Side-chain edits to a nanobody against a gamma-glutamylcyclotransferase family protein

The target is a gamma-glutamylcyclotransferase family protein from Gammaproteobacteria, or possibly one domain of it. Its site consists largely of loops, with adjoining stretches of strand and helix, and presents aromatic rings, acidic side chains and exposed backbone.

Target sequence: MAGFLLSGVSIDGAGAVRVFVYGTLRKGQANHGQLRSAEFLGRHRTEPEFRMLDLGPYPGVARGGRTAITGEVYAINQTILVRLDRLEDYPQTYDRERLATPWGPAFIYLYRWPTLDSPTVASGDWPSHRARRS

Starting nanobody sequence: QVQLQESGGGLVQPGGSLRLSCAASGSTISDYTMGWYRQVPGKERELVATIYSSGRTGFADSARGRFTISRGNAKNTVYLQMNNLKPEDTAVYYCWSPGLGQSPRHTWGQGTQVTVSS

Co-folded model of the target and the binder:
Amino acid sequence: MAGFLLSGVSIDGAGAVRVFVYGTLRKGQANHGQLRSAEFLGRHRTEPEFRMLDLGPYPGVARGGRTAITGEVYAINQTILVRLDRLEDYPQTYDRERLATPWGPAFIYLYRWPTLDSPTVASGDWPSHRARRS
Amino acid sequence: QVQLQESGGGLVQPGGSLRLSCAASGSTISDYTMGWYRQVPGKERELVATIYSSGRTGFADSARGRFTISRGNAKNTVYLQMNNLKPEDTAVYYCWSPGLGQSPRHTWGQGTQVTVSS
Repeated sequence: MAGFLLSGVSIDGAGAVRVFVYGTLRKGQANHGQLRSAEFLGRHRTEPEFRMLDLGPYPGVARGGRTAITGEVYAINQTILVRLDRLEDYPQTYDRERLATPWGPAFIYLYRWPTLDSPTVASGDWPSHRARRS
Repeated sequence: QVQLQESGGGLVQPGGSLRLSCAASGSTISDYTMGWYRQVPGKERELVATIYSSGRTGFADSARGRFTISRGNAKNTVYLQMNNLKPEDTAVYYCWSPGLGQSPRHTWGQGTQVTVSS
């Protein structure tokens, strides 16, 4: 193995990783149950270096904007990571990148497809945006 | 199970028009982004038109001004009206959504051939 995957992820010998979630995996959202056994580390707002896209029933986040993203950081094991990768259709629909957080690096799922004049979520806070959209 | 089915492709002369339809089954489309990709053999798929749940639309530069996109939510169908067609528009056209239902998995139709030739 060329050792590539190690460039950003694992923090210890337990195999635990961290994930930053900003959409349907957040508390109170449709997919939060995927994180039932995960340890909640805290709420976090990123630096304003992203854009949040309104893809309809769920958001996408991409680099290259001025929006800070509000989300939640969880410590997860490899079993949960595999399920999240499946949920996010990684690496086809979303890619994973590292994001600095107060608890150390965490994966963030970034939407990787082109858009044409896509609506954005200027607040960077999906649950608040979704609640107002109806 | 969600499915997208295109129709309306065919052979047309330069300067002509075609209207593509994309019927969805297994899910309603009213709250979802829908769009059209096209693919020329040997090239990557190109997103050419998108319609958002708000009704806002977006177009690739190659299509702007010649194509329009609309949806009939009562018929659960998305339409691509293509006018002033050029040989360069020859491609397989795919109906697409970045996610129908509760999954972010992209949904693709089977494709319909558009051929612009004299």

Residues are numbered sequentially along each chain, without an antibody numbering scheme. All structures here are computed, so every effect on binding is a prediction rather than a measurement. Each round edits the running best, which is initially the starting nanobody.

The first round puts arginine in place of the binder's Pro104, a CDR3 residue that rests against target Tyr58, Leu87, Glu88 and Tyr94 and hydrogen-bonds through its backbone to Thr93. Predicted engagement improves, and the edit is carried forward. Arginine adds a hydrogen bond to target Thr24, a salt bridge with Glu88 and a backbone bond to Leu87. Its long stem probably preserves packing against the tyrosines while its charged tip reaches polar partners.

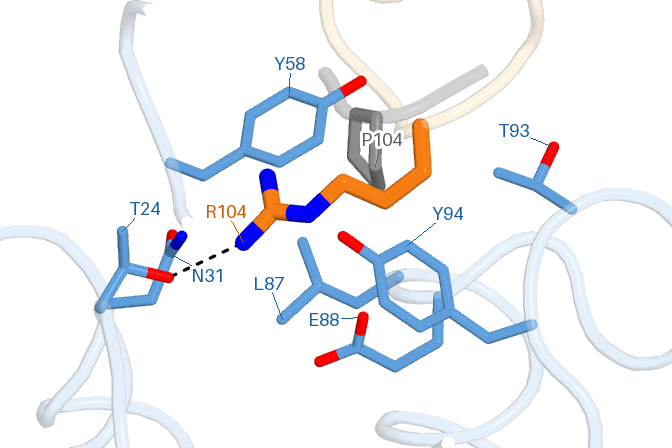
Arginine in place of binder Pro104 near target Thr24, Tyr58, Glu88 and Tyr94, with the old side chain gray, the new one orange and target residues blue. Throughout, dashed lines are the polar contacts of just the one model drawn; some don't hold up in repeat predictions, and the text doesn't count them.

The next edit is isoleucine in place of CDR3 His106, which hydrogen-bonds to target Tyr111 and lies against Trp113. Benchmarked against the running best, the variant ranks higher for predicted binding and replaces it. Isoleucine gives up the bond but contacts target Thr93 and Trp113, while binder Trp96 settles against Trp113 and binder Pro98 against Tyr111. Nonpolar packing seems to suit this aromatic patch better than a polar ring.

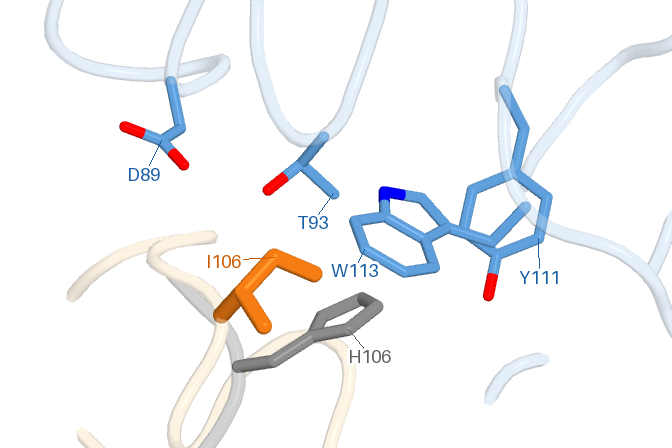
Isoleucine in place of binder His106, with target Thr93, Tyr111 and Trp113.

Glutamine then goes in place of the binder's Arg104, the partner of target Thr24 and Glu88. Under this edit, predicted affinity goes down, so arginine stays. Glutamine still meets target Tyr58 and Tyr94, but offers Glu88 a hydrogen bond instead of a salt bridge and misses Thr24. Shorter reach and loss of charge may both contribute.

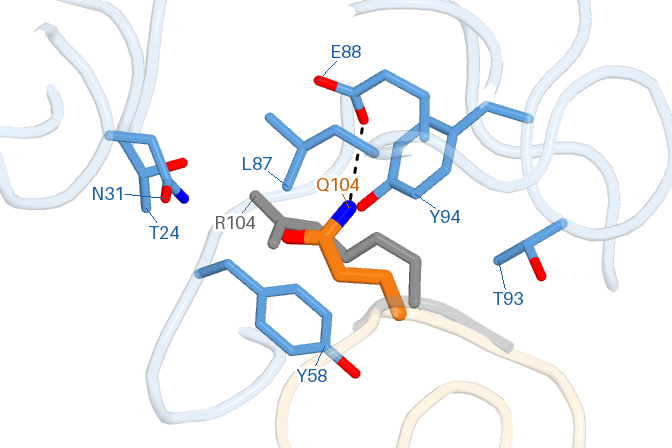
Glutamine in place of binder Arg104, with target Thr24, Tyr58, Glu88 and Tyr94.

In CDR2, tryptophan is tried in place of Tyr52, which lies along the target loop from Leu116 to Pro119 and hydrogen-bonds to the Leu116 backbone. Against the running best, the variant loses on predicted affinity. Tryptophan retains the bond and reaches target Leu55 and Thr115, but leaves Asp117. The larger ring may fit the loop less well, despite touching more of the target.

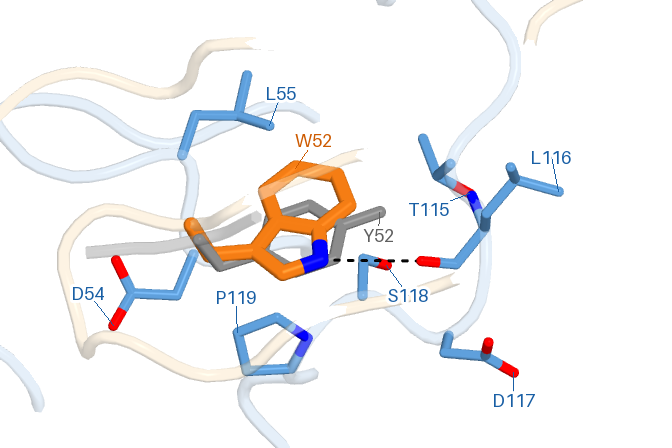
Tryptophan in place of binder Tyr52, with target Leu55 and the loop from Thr115 to Pro119.

The following round puts serine in place of CDR2 Arg56, which contacts target Asp117 and Pro119 and hydrogen-bonds to the Asp117 backbone. The variant is predicted to bind about as strongly as the running best, which is retained. Serine only grazes target Pro119, suggesting that arginine's contacts contribute little.

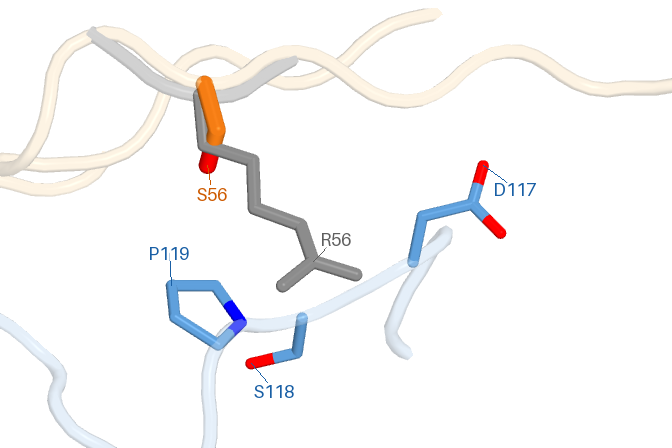
Serine in place of binder Arg56, with target Asp117 and Pro119.

Lysine is also tested in place of the binder's Arg56, beside target Asp117 and Pro119. Modeled engagement is comparable to that of the running best, and arginine remains. Lysine rests on target Pro119 without bonding to Asp117, again implying that this hydrogen bond is dispensable.

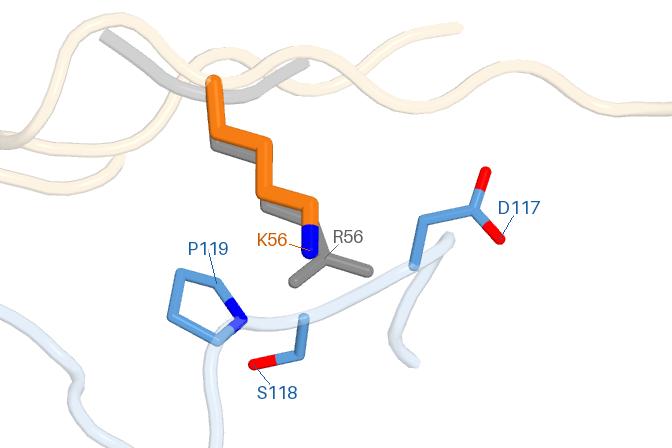
Lysine in place of binder Arg56, with target Asp117 and Pro119.

Next comes arginine in place of CDR2 Gly58, which only brushes target Leu116 and Asp117. The variant ranks far below the running best for predicted binding. No reliable bound arrangement emerges, so there are no new contacts to interpret. A nearby acid might seem to invite arginine, but the site may lack room, or the binder's backbone may need glycine's flexibility.

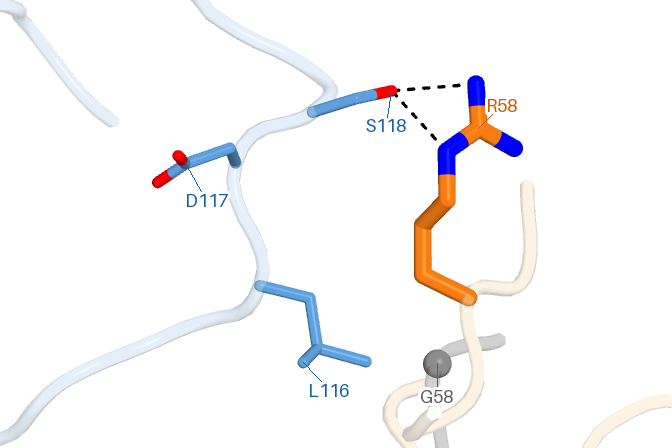
Arginine in place of binder Gly58, with target Leu116, Asp117 and Ser118.

Another round puts histidine in place of the binder's Tyr52, the ring lying along target Leu116 to Pro119. Expected affinity falls, and tyrosine stays. Histidine bonds to the backbone of target Asp54 and still touches Pro119, but loses the rest of the loop; binder Thr33 also loses a bond to target Leu55. With both a larger and a smaller ring faring worse, tyrosine appears to match this surface in shape and reach.

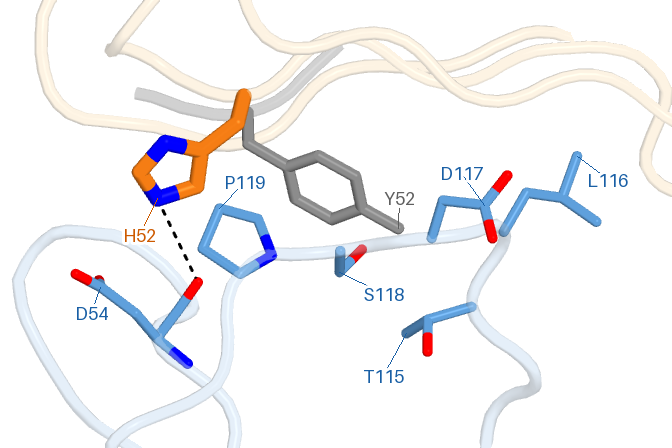
Histidine in place of binder Tyr52, with target Asp54 and the loop from Thr115 to Pro119.

Alanine is then placed at CDR3 Gly99, whose backbone hydrogen-bonds to target Tyr58. The variant loses to the running best on computed affinity. Alanine presses against that tyrosine without making the bond, and binder Arg104 loses its packing on target Thr93. Even a methyl group may be enough to displace this part of CDR3.

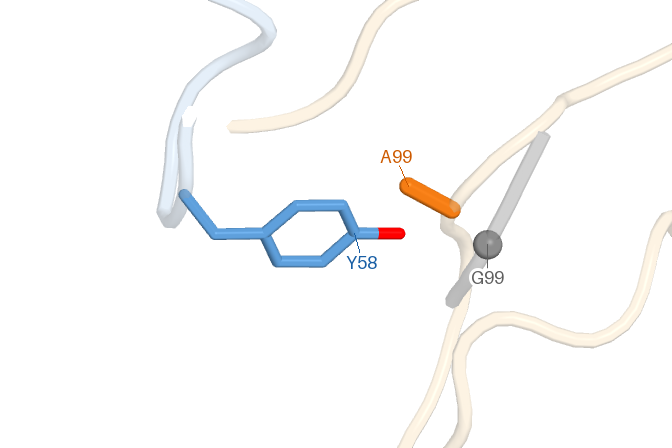
Alanine in place of binder Gly99, with target Tyr58.

Aspartate is tried in place of the same binder Gly99, the backbone partner of target Tyr58. This variant is predicted to bind much less strongly than the running best, and glycine is retained. The complex cannot be modeled with confidence. If space here is tight, a larger, charged group would plausibly be harder to accommodate than alanine.

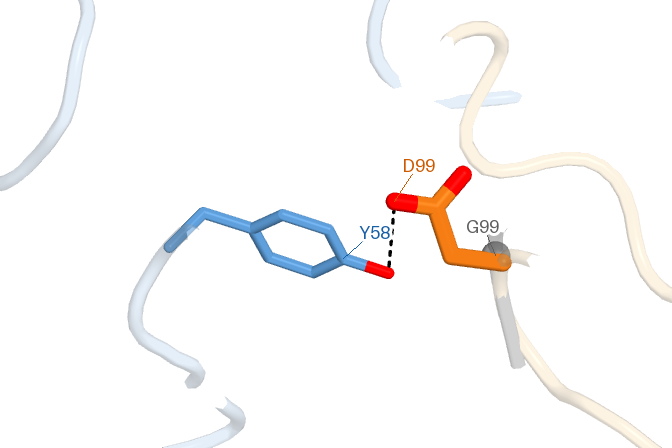
Aspartate in place of binder Gly99, with target Tyr58.

The next edit restores proline in place of the binder's Arg104, which contacts target Thr24, Tyr58, Glu88, Thr93 and Tyr94. Predicted engagement is reduced relative to the running best, so arginine stays. Proline holds only the two target tyrosines. As with glutamine, the likely lesson is that packing on these rings is worth more when the side chain also reaches the polar groups beyond.

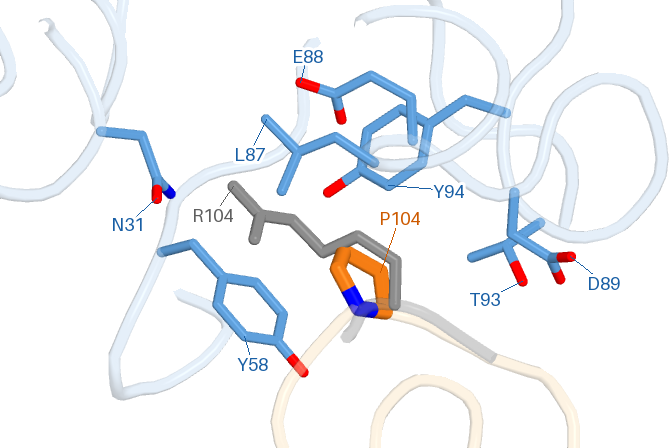
Proline in place of binder Arg104, with target Tyr58, Glu88, Thr93 and Tyr94.

In CDR1, serine goes in place of Tyr32, which lies against target Pro57. The variant ranks about level with the running best for predicted binding and is not adopted. Serine makes no persistent contact, so the ring seems to add little. The bond from binder Gly99 to target Tyr58 also disappears, as does the packing of binder Arg104 on target Thr93, suggesting that those losses alone do not explain the earlier alanine result.

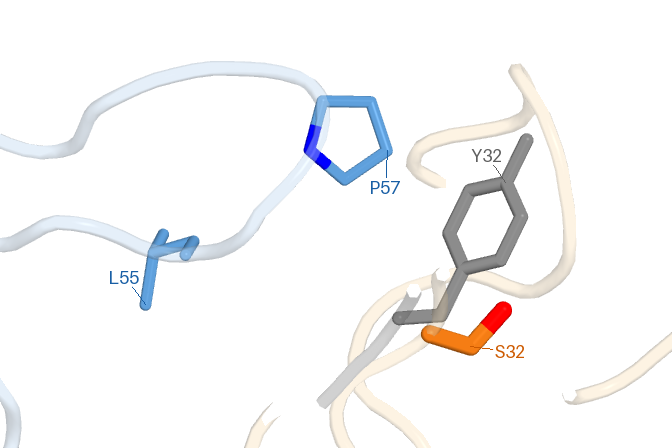
Serine in place of binder Tyr32, with target Leu55 and Pro57.

The following round puts tyrosine in place of CDR3 Trp96, which rests against target Trp113. Modeled affinity goes down, and tryptophan is kept. Tyrosine has no lasting contact with the target, and binder Pro98 comes away from target Tyr111. The broader tryptophan ring is probably needed to fill out this nonpolar cluster.

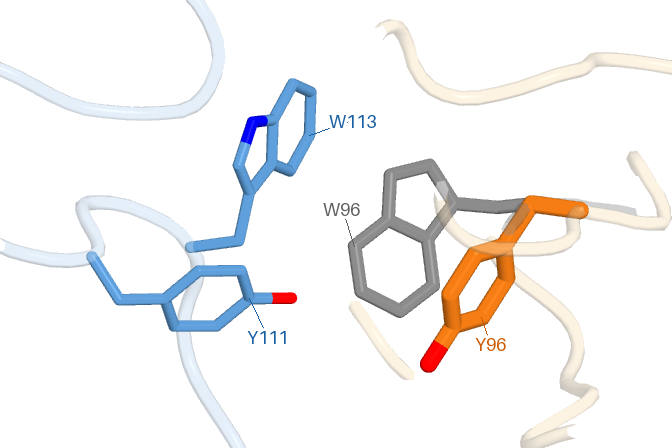
Tyrosine in place of binder Trp96, with target Tyr111 and Trp113.

Phenylalanine is tested in place of the binder's Arg56, the neighbor of target Asp117 and Pro119. Against the running best, it loses on predicted affinity. It touches target Pro119 and lacks arginine's bond to Asp117, but so does the tolerated lysine, so the contacts do not explain the drop. A rigid, nonpolar ring may simply suit this position less well than a polar side chain.

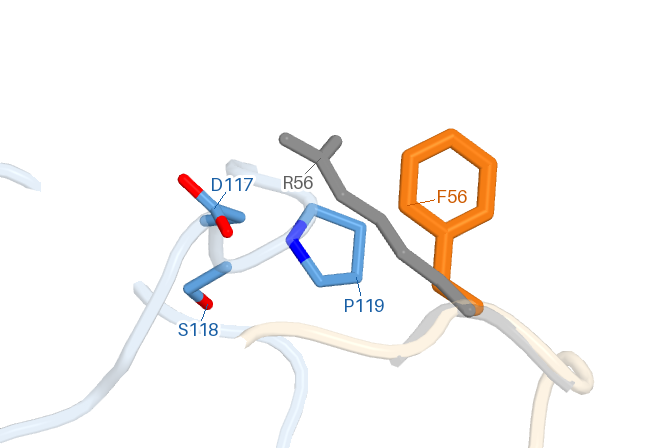
Phenylalanine in place of binder Arg56, with target Asp117 and Pro119.

Tyrosine then goes in place of CDR2 Ser54, which makes only glancing contact with target Pro119. The variant is expected to bind more strongly and becomes the running best. The ring lies against target Arg133, a plausible source of the gain because aromatic faces pair well with arginine. Binder Thr33 and Arg104 also gain backbone bonds to target Leu55 and Leu87, respectively. Binder Arg56 loses its bond to target Asp117 and binder Arg104 its salt bridge with target Glu88, so neither appears essential.

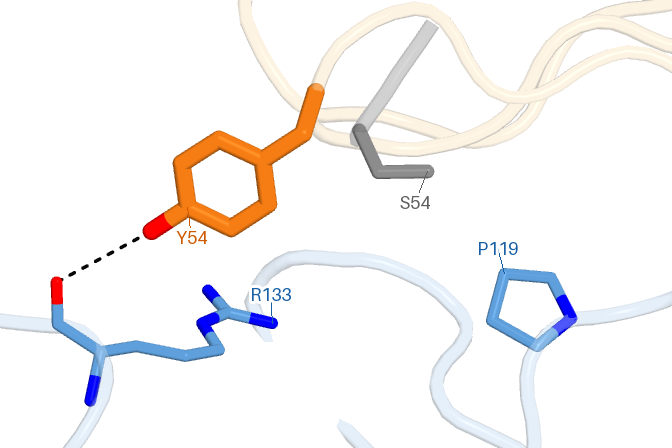
Tyrosine in place of binder Ser54, with target Pro119 and Arg133.

The next edit is histidine in place of the binder's Tyr32, which now touches target Pro57 and Tyr58. Predicted engagement is about unchanged, and the running best stands. Histidine keeps only the Pro57 contact, while binder Ser103 gains one with target Leu87. Like serine, it points to a tolerant position.

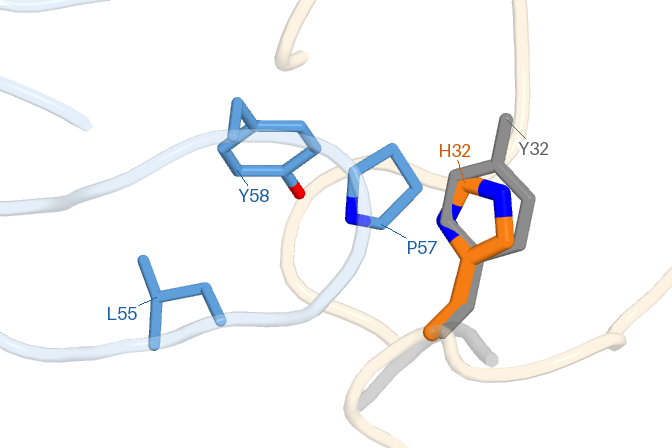
Histidine in place of binder Tyr32, with target Pro57 and Tyr58.

Tyrosine is also tried in place of CDR2 Ser53, which lightly touches target Asp54, Gly56 and Arg133. The variant ranks about equally with the running best for predicted binding and is not carried forward. The ring packs against target Gly56 and Arg133, but may add little because binder Tyr54 already engages that arginine.

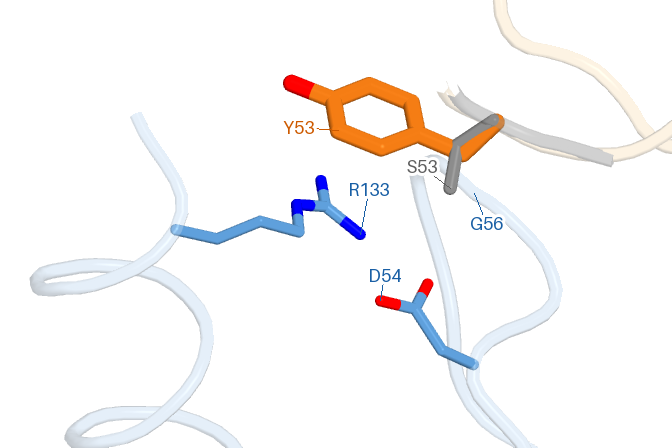
Tyrosine in place of binder Ser53, with target Asp54, Gly56 and Arg133.

The best design overall carries arginine in place of Pro104, isoleucine in place of His106 and tyrosine in place of Ser54. Its interface is modeled with confidence, and its predicted binding is far better than that of the starting nanobody.

Final nanobody sequence: QVQLQESGGGLVQPGGSLRLSCAASGSTISDYTMGWYRQVPGKERELVATIYSYGRTGFADSARGRFTISRGNAKNTVYLQMNNLKPEDTAVYYCWSPGLGQSRRITWGQGTQVTVSS

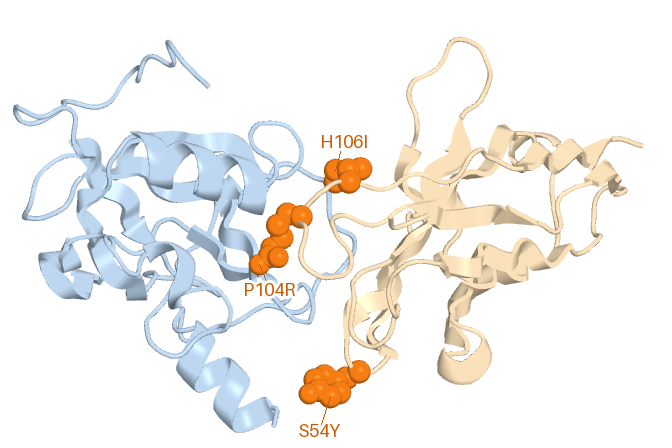
The whole final complex, with the target pale blue, the binder pale orange and side chains that differ from the start as orange spheres.

For this target, the predictions favor a long, positively charged side chain at binder position 104, packing against target Tyr58 and Tyr94 and reaching Thr24. Around target Trp113 they favor nonpolar bulk, supplied by binder Trp96 and Ile106 alongside the unedited framework residues Tyr37 and Trp108. In CDR2 they favor tyrosine at position 52, along target Leu116 to Pro119, and at position 54, against target Arg133.

Binder positions 32 and 53 accept the replacements tried without predicted gain, and position 56 accepts serine or lysine but not phenylalanine. The predictions argue against shortening binder Arg104, resizing the rings at 52 and 96, or adding side chains at Gly58 and Gly99, where charged replacements bring the largest predicted losses.